Researcher: How does a small protein grip a mostly helical surface where oily side chains lie among charged ones? It has to cover the former without leaving the latter short of water or partners. The target here is a bacterial DinB-like domain-containing protein, and the binder is a 64-residue minibinder.

The target sequence is: MNSLKIFLDEQKEYLLESYAKLLLISDGEASSKQDGKWSKKEILGHLIDSASNNHQRFVRAQFKDDLVFPGYDQNEWVRVQNYQYVNWFALVELWKGFNFLIAHLATEIPDNILREPRTNHNLFDIAYIEVPKEQPATLDYFIRDYFVHLKHHMEQIVA

The starting binder is: LSVRPFEGYDDPDSPNPDLQEFRRHVAEMAELKAAGQAAGLTQSEIVRLAVAKIRAYLRRLAAR

Structure prediction before any mutation:
């Protein structure tokens, strides 16, 4: 596994490429919705909700000993946000800003804080790729997991 | 002074000069896509051109 700094440099390039692809989508295409499925606006909105929740987690992890955080109901978050009725380019700008902030934040975390094994965690519940309860987890892993989840959903928008 | 980040995105008559420049940039991206498709470029080639245009746009904003 490469260093987190190398990984984050790669993610910043991916974010810029994704941003270009998102800007090439019209508001009309992004608004297209089929019954029972999220529109591209709602998928991007879910990624904004993910950024909002995980930014707080990555900040809080730096001054406490555990990786225990509230989960959230993703479907209810998207539902009450009404992303379907927001202008696409406004959502794209928010998504871009939030994720470049997260990449900056993650780049500045001291290595000892990133790599400290933490036995008290709930990444078996809240991580995209779960860490078993009995296995120690790291903030380094949790940050990488955030971008794996981001890529999964981004492929649903721009694939 | 209050910032309203979603205000004016749908309003072409918005007096906000930053939104006007952003709209021009979005229009240039749409034109790039259309021209590239007409010229037979692949989606990957169009995306590479779009990234270059975004870097130029962001550099232009930083110089102001």
């Amino acid at each position: 596994m490469n260093s987190l700094k190398i990984f984050l440099d790669e993610q910043k390039e991916y974010l810029l490429e994704s941003y270009a692809k998102l800007l090439l989508i019209s508001d009309g295409e992004a608004s297209s919705k089929q019954d029972g499925k999220w529109s591209k606006k709602e998928i991007l909105g879910h990624l904004i909700d993910s950024a909002s929740n995980n930014h707080q987690r990555f900040v809080r992890a730096q001054f406490k000993d555990d990786l225990v955080f509230p989960g959230y109901d993703q479907n209810e978050w998207v539902r009450v946000q009404n992303y379907q009725y927001v202008n696409w380019f406004a959502l794209v700008e928010l998504w871009k800003g939030f994720n470049f902030l997260i990449a900056h934040l993650a780049t500045e975390i001291p290595d000892n804080i990133l790599r400290e094994p933490r036995t008290n965690h709930n990444l078996f519940d809240i991580a995209y790729i779960e860490v078993p309860k009995e296995q120690p987890a790291t903030l380094d892993y949790f940050i990488r997991d955030y971008f794996v989840h981001l890529k999964h959903h981004m492929e649903q928008i721009v694939a | 002074l209050s910032v309203r980040p979603f205000e004016g995105y749908d309003d072409p008559d918005s007096p906000n000069p930053d939104l006007q420049e952003f709209r021009r940039h979005v229009a240039e991206m749409a034109e790039l896509k259309a021209a590239g498709q007409a010229a037979g470029l692949t989606q990957s080639e169009i995306v590479r051109l779009a990234v270059a245009k975004i870097r130029a746009y962001l550099r232009r904003l930083a110089a102001r």

Modeller: The structures and all effects on binding are computed predictions, not measurements. Each variant is compared with the current lead, initially the starting binder.

Researcher: Binder Val51, in helix 2, rests against target Leu16 and Glu17. How would you categorise Val51 to Ile?

Modeller: Affinity-reducing, by prediction. No reliable binding pose emerges, so the cause is uncertain, but there may be little room for the extra carbon.

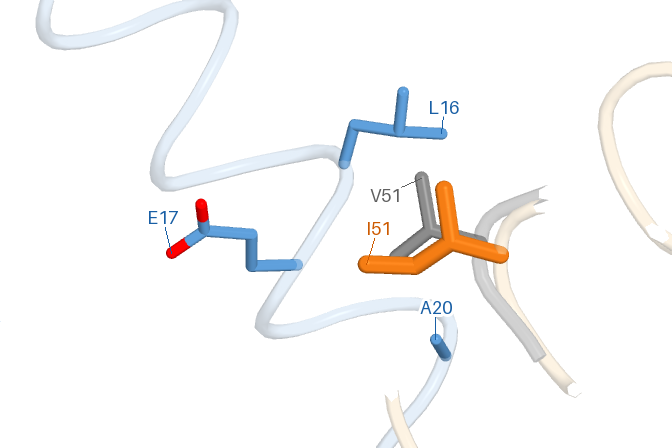
Binder Val51 to Ile beside target Leu16, Glu17 and Ala20, with the old side chain gray, the new one orange and target residues blue. Only one of the repeated predictions is pictured each time, with dashes for its possible hydrogen bonds; the text follows the consensus of the predictions, so the two can differ.

Researcher: Binder Asp10, in a loop, hydrogen-bonds to target Asn87. Is Asp10 to Glu better, worse or the same?

Modeller: Worse for predicted binding. Glu10 only grazes Asn87, and binder Tyr9 loses contact with target Phe89. The charge is unchanged, so the added length probably spoils the hydrogen bond's geometry.

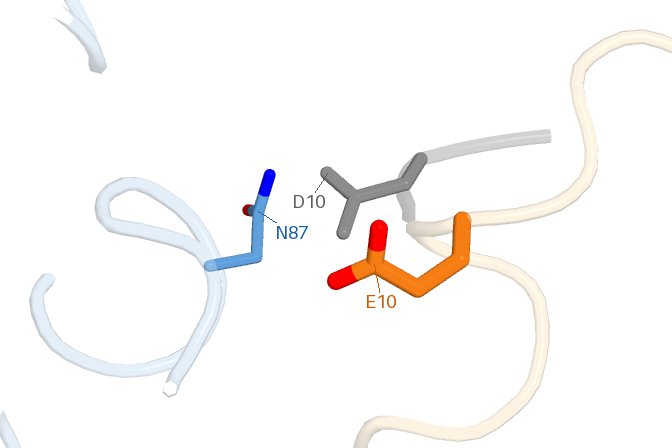
Binder Asp10 to Glu beside target Asn87.

Researcher: Binder Arg55, in helix 2, forms a salt bridge with target Glu13 and lies against target Leu16. Any binding penalty from Arg55 to Val?

Modeller: Yes, a large predicted penalty, and the binder has no dependable placement. Valine is short and uncharged, so losing the salt bridge is a plausible cause.

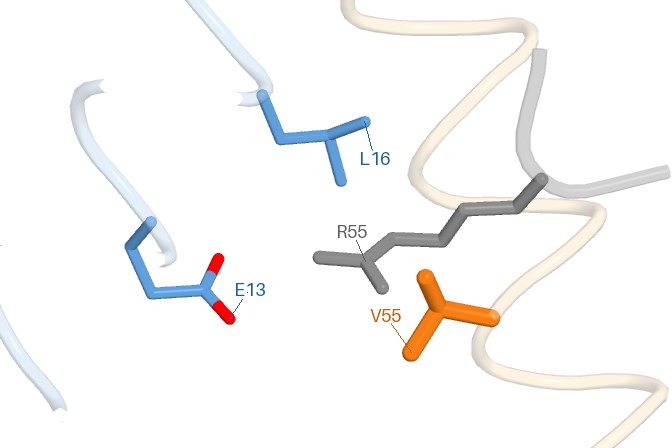
Binder Arg55 to Val, laid onto the current lead's pose, with target Glu13 and Leu16.

Researcher: Binder Ile54, also in helix 2, nestles against target Tyr19, Ala20 and Leu23. Could Ile54 to Met weaken the interaction?

Modeller: Yes, it is expected to weaken it greatly, and the pose is uncertain. Methionine is still hydrophobic but longer and more flexible, which suggests that this patch needs a particular shape.

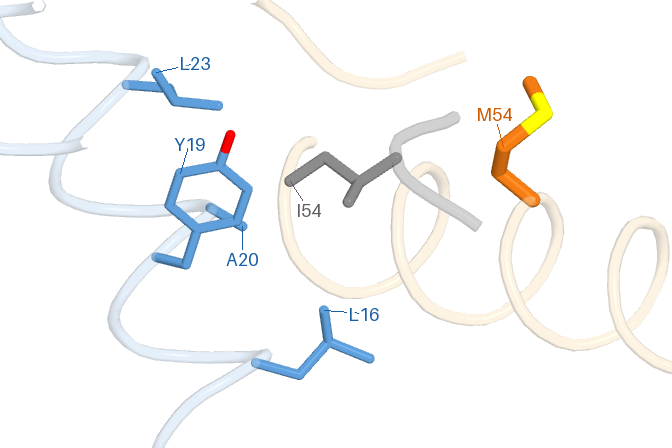
Binder Ile54 to Met, superimposed on the current lead's pose, with target Leu16, Tyr19, Ala20 and Leu23.

Researcher: Against that same patch, is Ile54 to Lys likely to make the binder stickier?

Modeller: No, it is predicted to be far less sticky, again without a trustworthy pose. Lysine also lacks isoleucine's branching, and burying its charge among nonpolar groups would probably be costly.

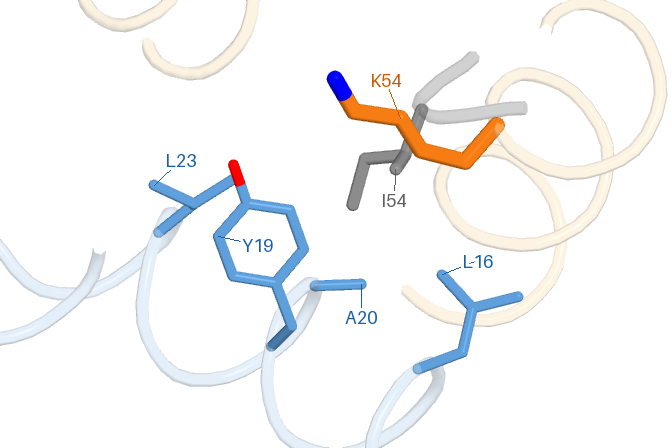
Binder Ile54 to Lys near target Leu16, Tyr19, Ala20 and Leu23.

Researcher: Binder Lys33, in helix 1, touches target Leu24 and hydrogen-bonds to its backbone. Which category fits Lys33 to Tyr?

Modeller: Affinity-reducing, as modelled. Tyrosine touches Leu24 without the hydrogen bond. Binder Met29 trades target Leu23 and Leu24 for Ala20, binder Ile54 loses target Leu23, and binder Val47 gains target Glu17. The bulky ring seems to disturb the surrounding packing.

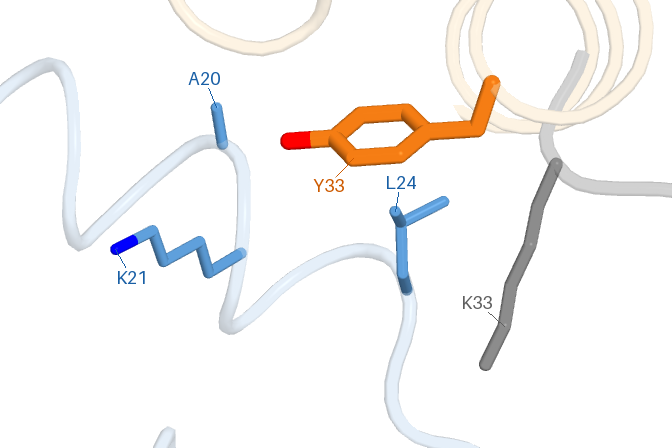
Binder Lys33 to Tyr near target Ala20, Lys21 and Leu24.

Researcher: Starting from those same Leu24 contacts, how does Lys33 to Asp compare with the current lead?

Modeller: Predicted binding is about the same, so Lys33 stays. Aspartate still touches target Leu24, and binder Met29 adds target Ala20. The hydrogen bond disappears here too, suggesting that tyrosine's problem is its bulk.

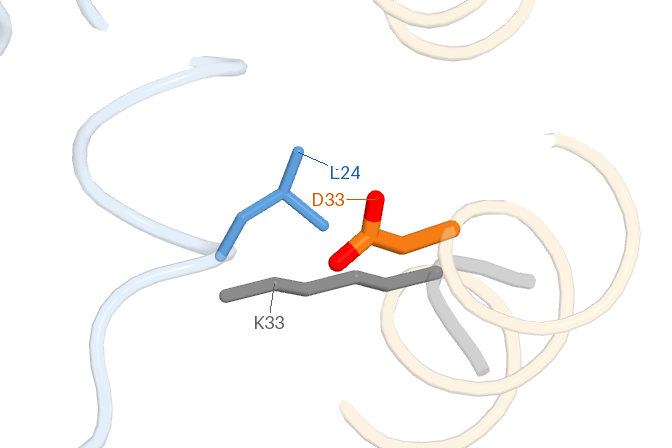
Binder Lys33 to Asp beside target Leu24.

Researcher: Binder Phe22, in helix 1, contacts target Leu23, Phe89 and Glu93. Does Phe22 to Leu carry a penalty?

Modeller: Yes, computed binding suffers. Leucine keeps only Glu93, while binder Met29 loses target Leu24 and binder Ile54 gains target Leu16. The broad ring probably spans hydrophobic partners that leucine cannot reach.

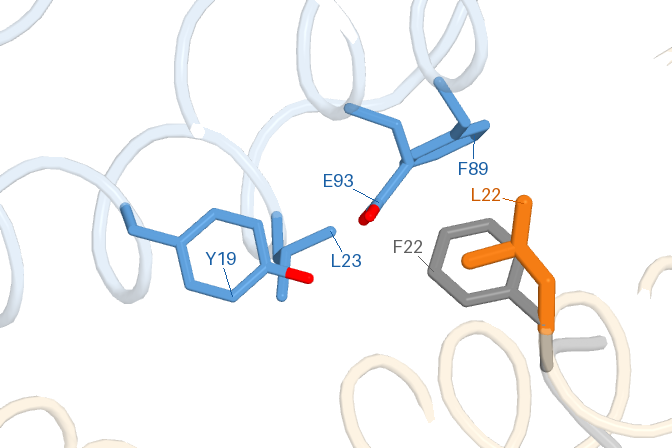
Binder Phe22 to Leu among target Tyr19, Leu23, Phe89 and Glu93.

Researcher: Back to binder Arg55, the partner of target Glu13 and Leu16. Could Arg55 to Ile loosen the interaction?

Modeller: Yes, severely, according to the prediction, and no convincing pose remains. A larger hydrophobic group than valine apparently still cannot replace the salt bridge.

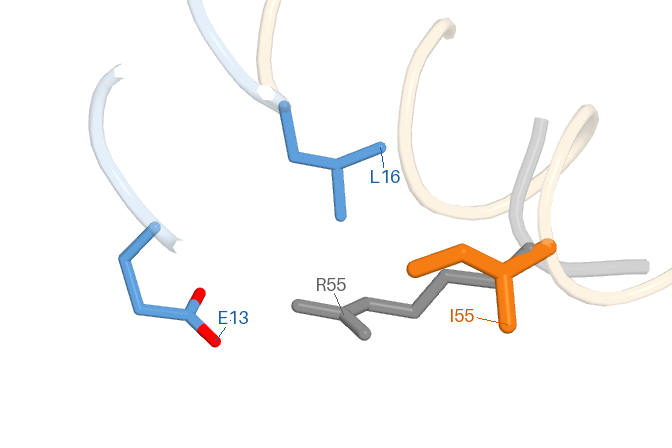
Binder Arg55 to Ile, laid onto the current lead's pose, with target Glu13 and Leu16.

Researcher: Binder Val26, in helix 1, sits against target Phe89. Would Val26 to Lys make the binder stickier?

Modeller: No, much less sticky in the prediction, with its placement unresolved. A long, charged side chain is probably a poor fit where a small nonpolar one meets the ring.

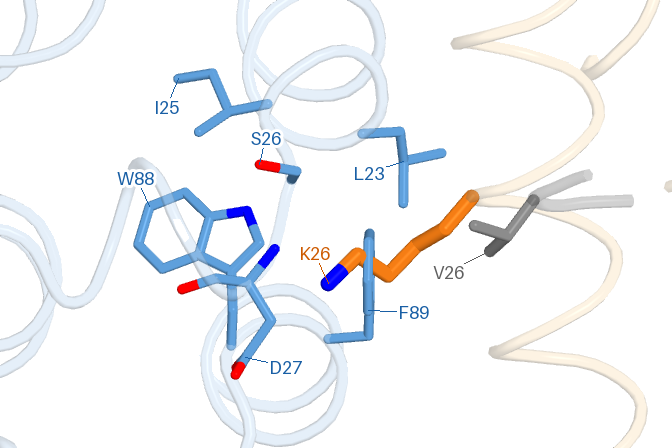
Binder Val26 to Lys, superimposed on the current lead's pose, near target Leu23, Asp27, Trp88 and Phe89.

Researcher: Binder Met29, in helix 1, lies against target Leu23 and Leu24. How would you classify Met29 to Leu?

Modeller: Affinity-enhancing, by prediction, and this variant becomes the current lead. Leucine retains only the Leu23 contact, so the contacts alone don't explain the gain. It may help by being less flexible, with less freedom to lose on binding.

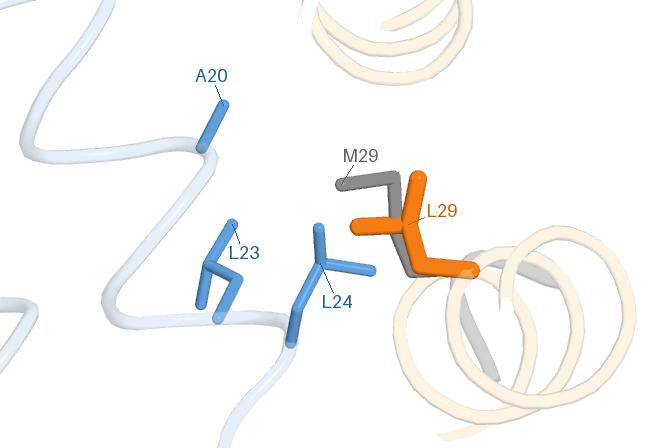
Binder Met29 to Leu near target Ala20, Leu23 and Leu24.

Researcher: With Leu29 in place, binder Arg55 still meets target Glu13 and Leu16. Is Arg55 to Val better, worse or the same in this background?

Modeller: Far worse for predicted binding, again with no reliable pose. The helix 1 mutation does not appear to make the salt bridge dispensable.

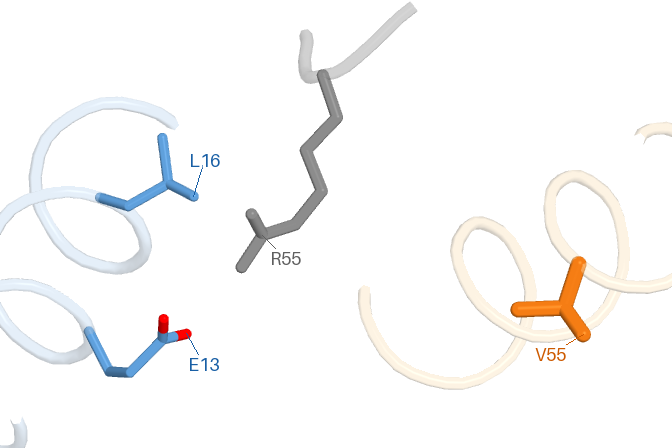
Binder Arg55 to Val, laid onto the Leu29 design's pose, with target Glu13 and Leu16.

Researcher: Binder Val26 still touches target Phe89. Any penalty from Val26 to Trp?

Modeller: Yes, a heavy one is predicted, and the binding arrangement is unclear. Tryptophan and lysine differ chemically but are both much larger than valine, so limited space is a likely shared cause.

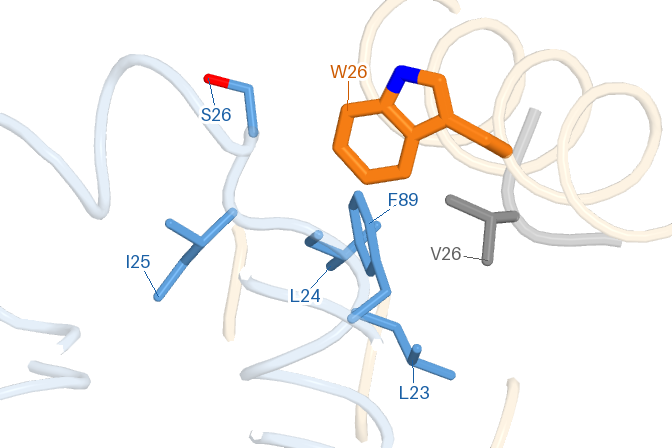
Binder Val26 to Trp near target Leu23, Leu24, Ile25, Ser26 and Phe89.

Researcher: Binder Ala52, in helix 2, makes no consistent contact with the target. Could Ala52 to Glu weaken binding?

Modeller: Unlikely; it is expected to stay similar, and Ala52 is kept. Glutamate finds no lasting partner on the target either, so its charge presumably stays in water.

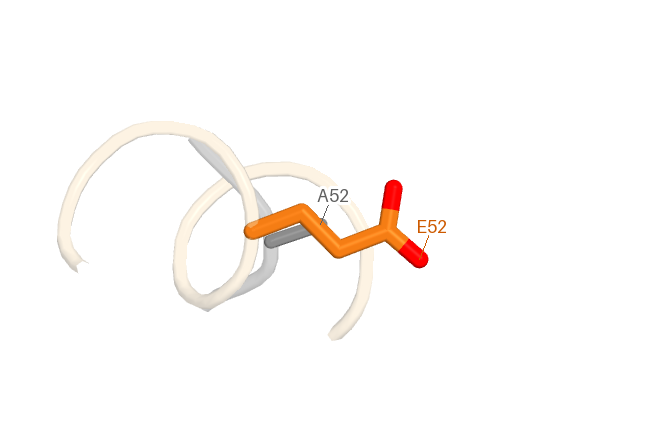
Binder Ala52 to Glu, with no target residue close enough to draw.

Researcher: Is Arg55 to His, replacing the binder's link to target Glu13 and Leu16, likely to add stickiness?

Modeller: No, predicted stickiness falls sharply, and there is no credible pose. Histidine is shorter and mostly uncharged at neutral pH, so, like valine and isoleucine, it probably cannot sustain the salt bridge.

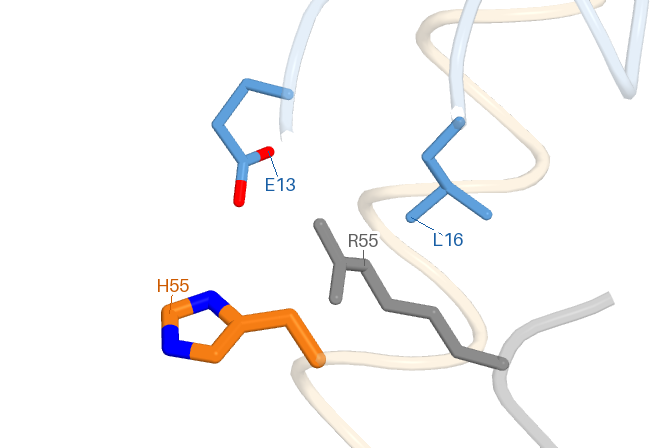
Binder Arg55 to His, superimposed on the current lead's pose, with target Glu13 and Leu16.

Researcher: Binder Leu58, in helix 2, just brushes target Lys96. Which category does Leu58 to Asp fall into?

Modeller: Affinity-enhancing, as computed, so it joins Leu29 in the current lead. Aspartate also only brushes Lys96, and binder Arg55 loses its contact with target Leu16, so direct contacts don't account for the result. Longer-range attraction between the aspartate and the lysine is one possibility.

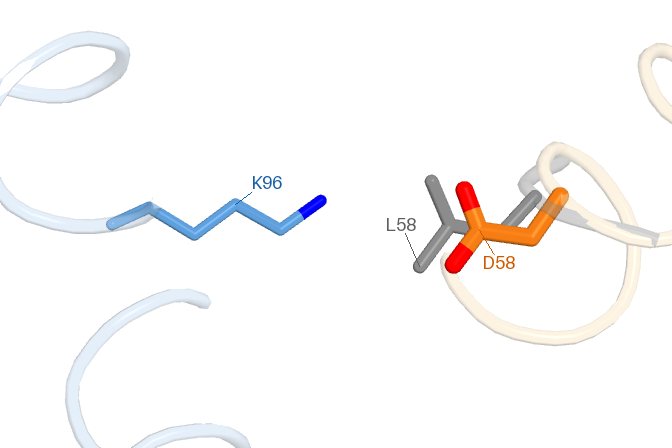
Binder Leu58 to Asp near target Lys96.

Researcher: Binder Tyr9, in the loop, lies across target Asn87, Phe89 and Ala90. Is Tyr9 to Val better, worse or the same?

Modeller: Worse for modelled binding, so Tyr9 stays. Valine reaches only Asn87, and binder Phe6 loses target Val86, although binder Val47 gains target Glu17. The ring probably both covers this surface and helps position the loop.

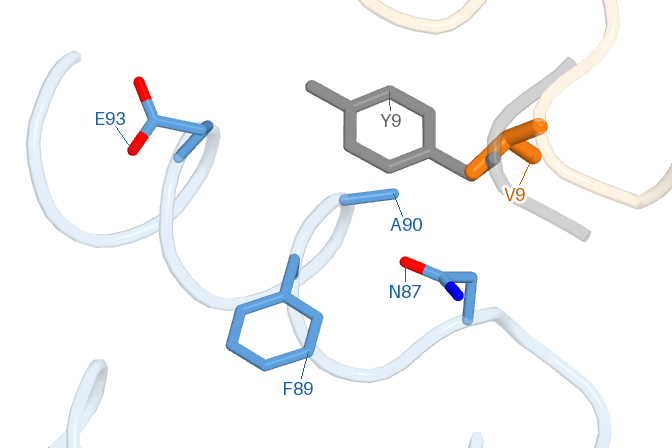
Binder Tyr9 to Val near target Asn87, Phe89, Ala90 and Glu93.

Researcher: Which variant ranks highest overall?

Modeller: The one combining Met29 to Leu with Leu58 to Asp. Its predicted binding is far better than the starting binder's, and its interface is modelled with confidence.

Its sequence is: LSVRPFEGYDDPDSPNPDLQEFRRHVAELAELKAAGQAAGLTQSEIVRLAVAKIRAYDRRLAAR

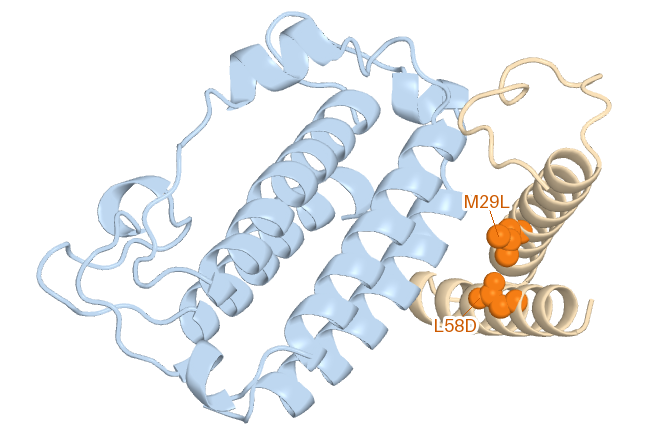
The whole final complex, with the target pale blue, the binder pale orange and binder Leu29 and Asp58 as orange spheres.

Researcher: So what does this target want from a binder?

Modeller: The predictions favor a closely fitted hydrophobic centre with specific polar partners around it. On binder helix 2, that means branched Ile54 against target Tyr19, Ala20 and Leu23, small Val51 against target Leu16, and long, positive Arg55 reaching target Glu13. On helix 1, they favor aromatic Phe22 spanning target Leu23 and Phe89, compact Val26 against target Phe89, and Leu29 against target Leu23.

In the binder's loop, they favor the Tyr9 ring over target Asn87, Phe89 and Ala90, and short Asp10 hydrogen-bonding to that asparagine. Aspartate is preferred to leucine at binder position 58, near target Lys96. Binder Phe6 and Val47 also make contact, but no variant tests them.

The predictions tolerate aspartate at binder position 33 and glutamate at 52. They argue against extra bulk at 26, 33 or 51, a longer acid at 10, losing the rings at 9 or 22, flexible or charged replacements at 54, and shorter, uncharged ones at 55.